Designing a nanobody against a DUF3144 domain protein

The surface this nanobody covers is mostly helical, with aromatic and aliphatic side chains lying among acidic and basic ones, and a loop at its edge. It belongs to a DUF3144 domain-containing protein from Betaproteobacteria. All structures and outcomes here are computational predictions, and none comes from an assay.

Target sequence: MTTERSSNISQDDQVFFDLVTRFINEANKMNDEKHHRSRVSAALLFAAARYNAFTWMHRGDDNNPGQTADEAEKFFAAHYRSMFLENVEFLKARAD

Starting nanobody: QVQLQESGGGLVQAGGSLRLSCATSTHTFSRYAMAWFRQAPGKEREFVAVLDQRGDYADYANSVKNRFTISRDNAKNTVYLQMNSLKPEDTAVYYCAAKRYFFFNPRSPKNYNWGQGTQVTVSS

Residues are numbered sequentially along each chain, not by an antibody scheme. At the start, the binder's CDR2 loop lies along a target helix from Lys74 to Leu85, while CDR1 and CDR3 meet at the target's Glu86. Each mutant is compared with the incumbent, the best design so far.

The first mutant, D52S+R54Y in CDR2, is favored by the calculation and becomes the incumbent. The binder's Arg54 lies against the target's Arg81 and Leu85, putting two positive charges together. Tyr54 keeps that packing without the charge and adds the target's Ser82. Ser52 only grazes the target's Ala78, which the binder's Asp56 now covers. Relief of repulsion is a plausible explanation, though neither edit is tested alone.

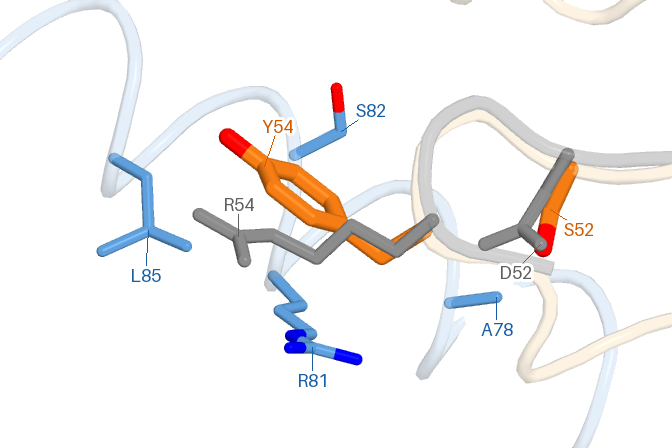
D52S+R54Y near the target's Ala78, Arg81, Ser82 and Leu85, with old side chains gray, new ones orange and target residues blue. Only one of the repeated predictions is pictured each time, with dashes for its possible hydrogen bonds; the description keeps to bonds found in a majority of the models.

Q53R+Y54R is far less likely to bind, by the model. The binder's Gln53 and Tyr54 cover the target's Arg81, Ser82 and Leu85, but with both replaced, no reliable placement emerges. The starting design accommodates Arg54, so the trouble may be Arg53, or the paired charges near Arg81.

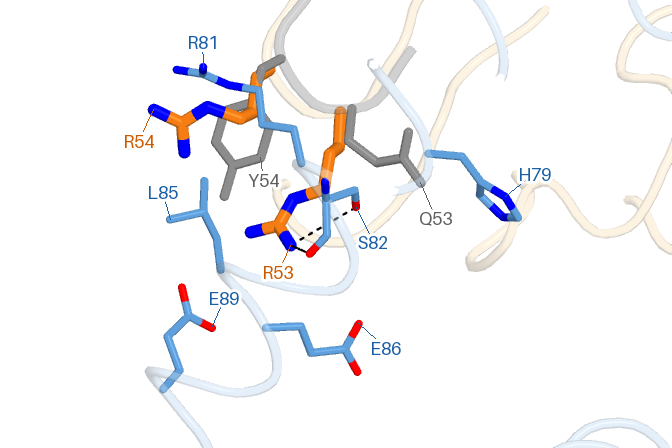
Q53R+Y54R with the target's Arg81, Ser82, Leu85 and Glu86.

The calculation disfavors Y57Q. In the incumbent, this CDR2 tyrosine rests on the target's Lys74 and Phe75 and hydrogen bonds to the backbone of Pro65. Glutamine only brushes Phe75 and Ala78, and the binder's Tyr54 loses some packing too. Hydrogen bonds gained elsewhere apparently cannot replace the ring.

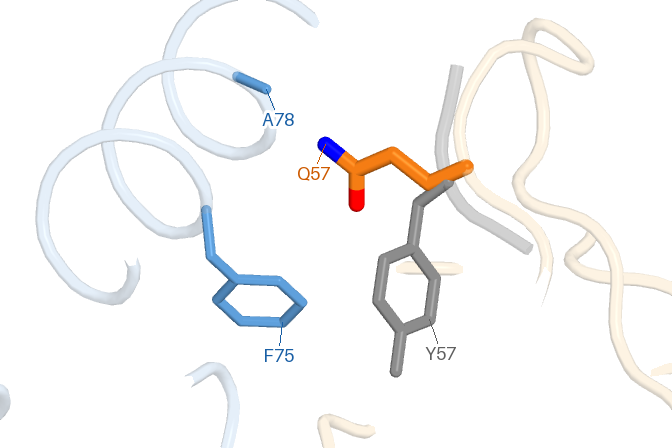
Y57Q by the target's Phe75 and Ala78, with the old binder overlaid on the new pose.

R100S+Y101M, in CDR3, is strongly disfavored by the calculation. Both original side chains engage the target's Glu86, Arg100 through a salt bridge and Tyr101 through a hydrogen bond. The mutant has no dependable pose, and this comparison alone cannot say which edit is responsible.

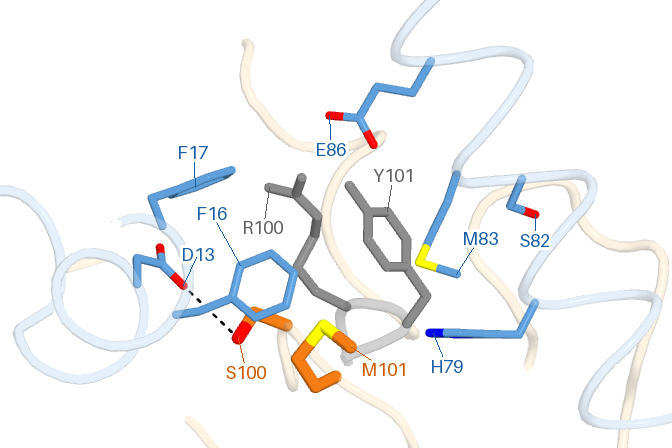
R100S+Y101M with the target's Phe16, His79, Met83 and Glu86.

With P106L the nanobody is more likely to bind, by the model, and the edit is carried forward. Leucine sits on the target's Phe75, as proline does, but the rest of CDR3 adjusts. Its Phe102, Phe103 and Phe104 gain the target's Phe17, Asp12 and His79, respectively, while contacts with Thr55 and Asn63 fade. Releasing proline's backbone constraint may let these rings settle better.

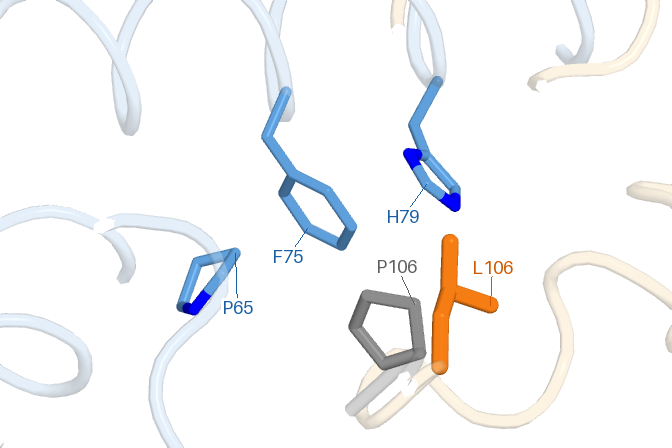
P106L beside the target's Pro65, Phe75 and His79.

R31Y, in CDR1, is disfavored by the calculation. Both arginine and tyrosine lie against the target's Glu86, but only arginine makes a salt bridge with Glu89. This acidic end of the helix seems to prefer a positive partner.

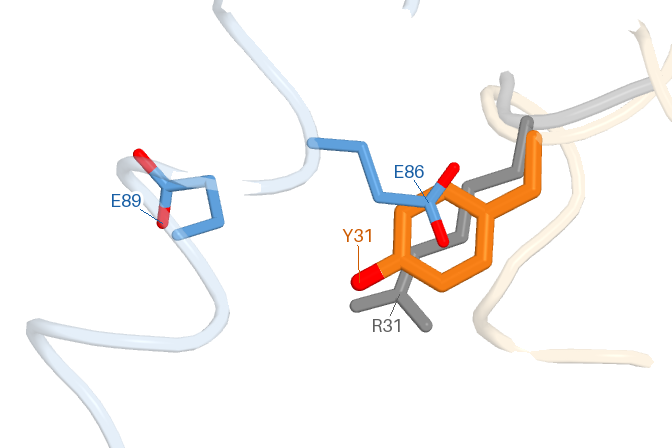
R31Y beside the target's Glu86 and Glu89.

By the model, F104G makes binding much less likely. The binder's Phe104 nestles among the target's Phe75, Phe76, His79 and Met83, whereas glycine makes only a glancing contact with Asp62. Removing the ring probably leaves this largely hydrophobic patch unfilled, and may loosen CDR3 as well.

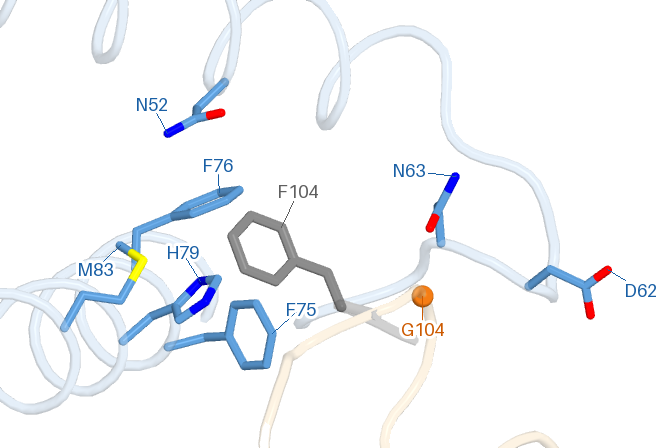
F104G with the target's Asp62, Phe75, Phe76, His79 and Met83.

F102Y leaves the prediction about level, so the incumbent stays. Either ring at this CDR3 position contacts the target's Asp13, Phe16 and Phe17, and tyrosine adds a hydrogen bond to Asp13. That bond may merely repay the cost of taking the polar groups out of water.

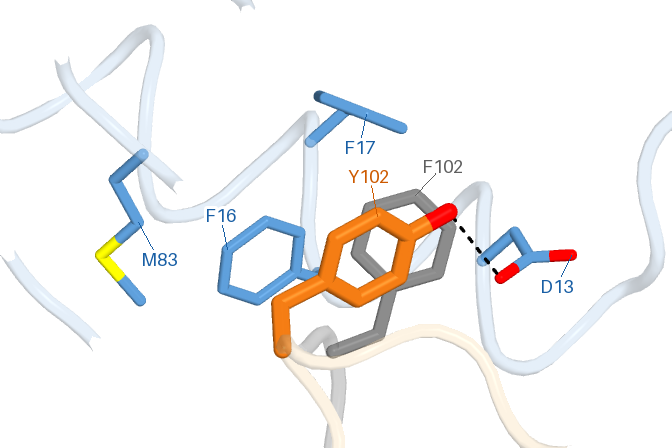
F102Y against the target's Asp13, Phe16 and Phe17.

The calculation heavily disfavors R100S on its own. Serine cannot replace the salt bridge from the binder's Arg100 to the target's Glu86, and again no credible pose is found. This edit is enough to account for the earlier result with Y101M, and it suggests that the charge pair anchors the complex.

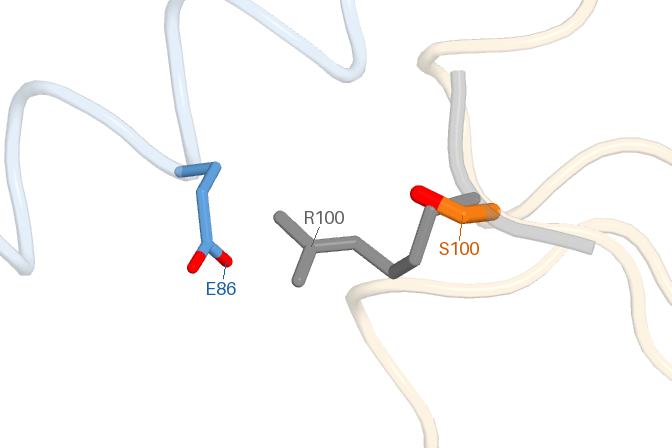
R100S opposite the target's Glu86.

F103Y is neither favored nor disfavored to any clear degree, and is not kept. The binder's Phe103 rests on the target's Asp12. Tyrosine preserves this and hydrogen bonds to Asp13, while the binder's Lys110 and Asn111 also engage Asp12 and its Tyr57 leaves Lys74. Once more, extra polar contacts bring no evident predicted gain.

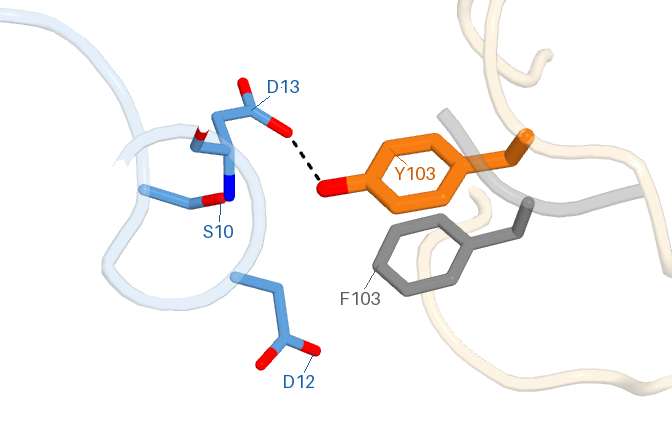
F103Y near the target's Ser10, Asp12 and Asp13.

The mutant F104L+N105S is less likely to bind, by the model. Leucine keeps the target's Phe75 and His79 but loses the contacts phenylalanine makes with Phe76 and Met83. At binder position 105, asparagine and serine both just skim the target's Asn63. Reduced packing at 104 is the likelier cause, in keeping with the glycine result, although the edits are not separated.

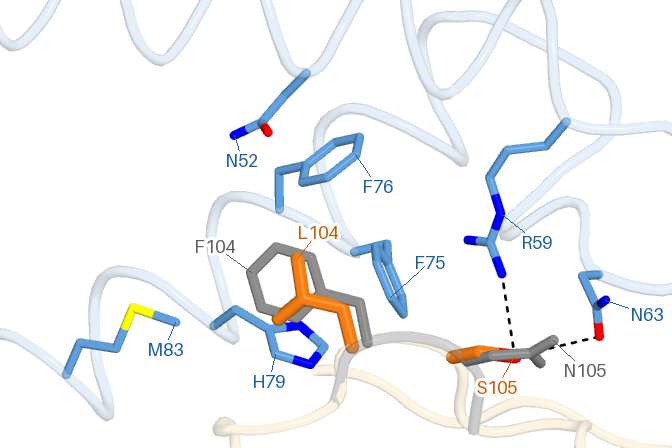
F104L+N105S with the target's Asn63, Phe75, Phe76, His79 and Met83.

The calculation disfavors R31Y+Y54R. The binder's Tyr31 offers the target's Glu89 a hydrogen bond in place of a salt bridge. Its Arg54 loses the target's Ser82 and brings positive charge back beside Arg81. Since R31Y is disfavored alone, the contribution of Y54R remains uncertain.

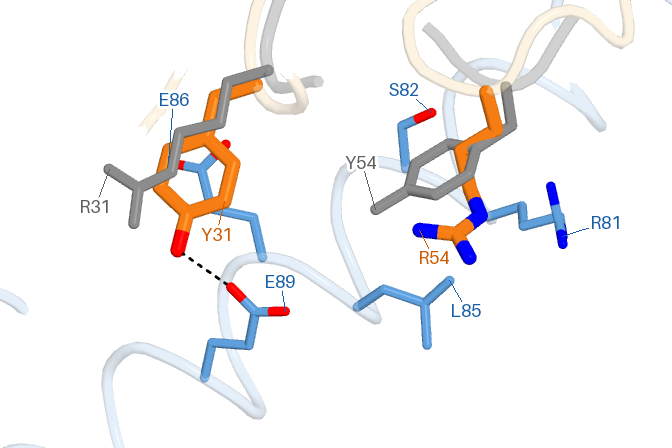
R31Y+Y54R along the target's Arg81, Ser82, Leu85, Glu86 and Glu89.

Q53P+Y101F is more likely to bind, by the model, and takes over as the incumbent. Like glutamine, the binder's Pro53 touches the target's Ser82. Tyr101 contacts the target's Phe16, Ser82, Met83 and Glu86, whereas Phe101 gives up the Glu86 hydrogen bond and lies on Ala78, His79 and Ser82. Elsewhere, the binder's Asn111 bonds to Asp12 and its Phe104 leaves Met83. A stiffer CDR2 or a better seated ring could explain the gain, so neither edit can take the credit.

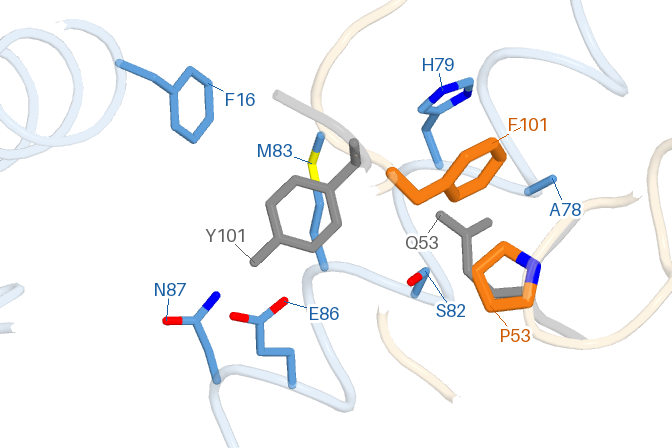
Q53P+Y101F with the target's Phe16, Ala78, His79, Ser82, Met83 and Glu86.

Y57R is disfavored by the calculation by a wide margin. Arginine still touches the target's Phe75, as tyrosine does, but the pose shifts. The binder's Tyr54 moves from Arg81 toward Met83 and Glu86, and its Arg31 loses the Glu89 salt bridge. Together with Y57Q, this suggests that an aromatic ring here helps hold CDR2 in register.

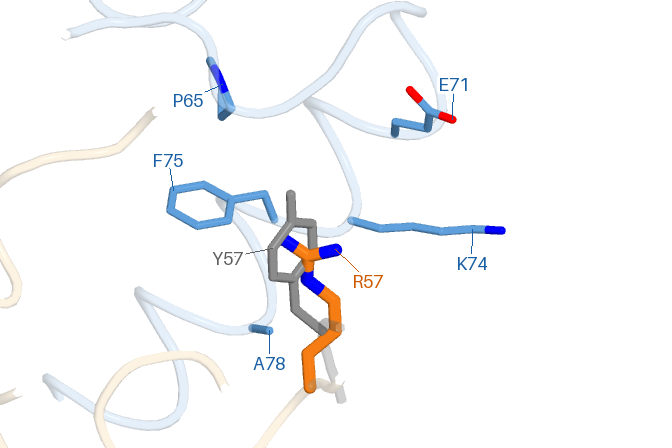
Y57R near the target's Glu71, Lys74, Phe75 and Ala78.

For S30T+S52H, the model makes binding far less likely. The binder's Ser30 and Ser52 only lightly touch the target's Ser82 and Ala78, respectively, yet the mutant cannot be placed with confidence. Such sparse contacts do not explain the result. Crowding by the bulky histidine is one possibility.

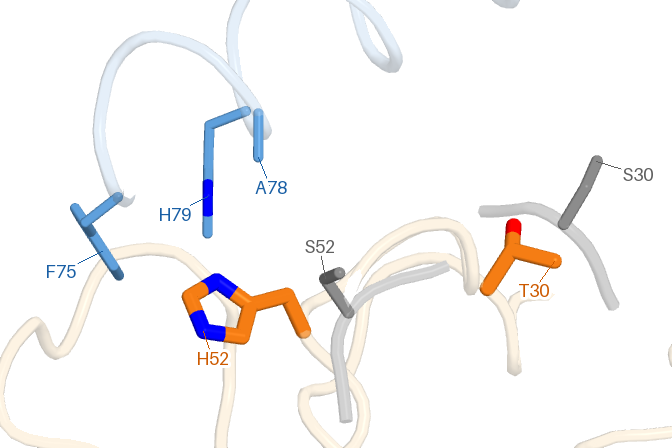
S30T+S52H with the target's Phe75, Ala78 and His79.

F103L is disfavored by the calculation. Leucine loses the contact that the binder's Phe103 makes with the target's Asp12 and scarcely reaches His79, and the binder's Arg31 loses its salt bridge to Glu89. Because tyrosine is tolerated at 103, the ring's size or flat shape appears to matter.

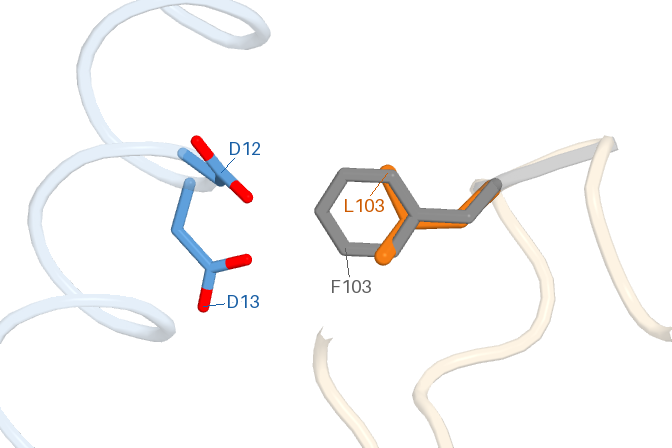
F103L near the target's Asp12 and Asp13.

The best design overall carries D52S+Q53P+R54Y+Y101F+P106L. Its interface is predicted with confidence, and by the model it is far more likely to bind than the starting nanobody.

Final nanobody: QVQLQESGGGLVQAGGSLRLSCATSTHTFSRYAMAWFRQAPGKEREFVAVLSPYGDYADYANSVKNRFTISRDNAKNTVYLQMNSLKPEDTAVYYCAAKRFFFFNLRSPKNYNWGQGTQVTVSS

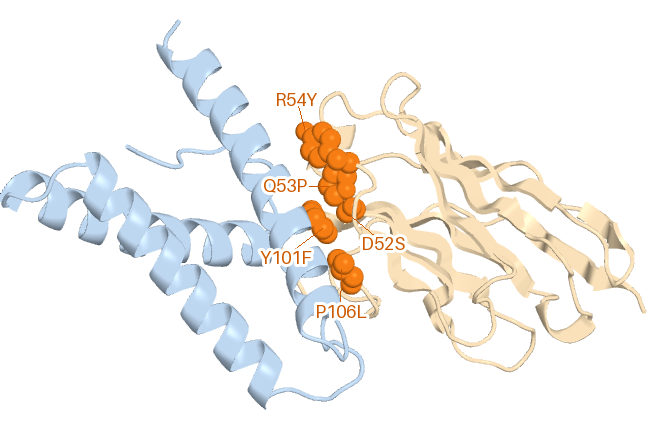
The final complex, with the target pale blue, the binder pale orange and side chains that differ from the start as orange spheres.

The predictions favor a binder that meets this target's acidic residues at the helix end with positive charge and covers the neighboring surface with rings. The binder's Arg100 pairs with the target's Glu86, and Arg31 with Glu86 and Glu89, even though both lie near the target's Arg5. Phe104 covers the target's Phe75, Phe76 and His79, while Tyr57 and Leu106 also bear on Phe75. Binder positions 102 and 103 accept phenylalanine or tyrosine, the first facing the target's Asp13, Phe16 and Phe17 and the second facing Asp12.

Along the target's Ala78 to Leu85, the favored binder offers Ser52, Pro53, Tyr54 and Phe101, each supported only as part of a pair of edits, with Asp56 balancing the target's Arg81. The predictions argue against removing either binder arginine at 31 or 100, replacing the rings at 57, 103 or 104, adding arginines to CDR2 and, more tentatively, putting bulk at 52. They give no reason to add hydrogen bonds for their own sake.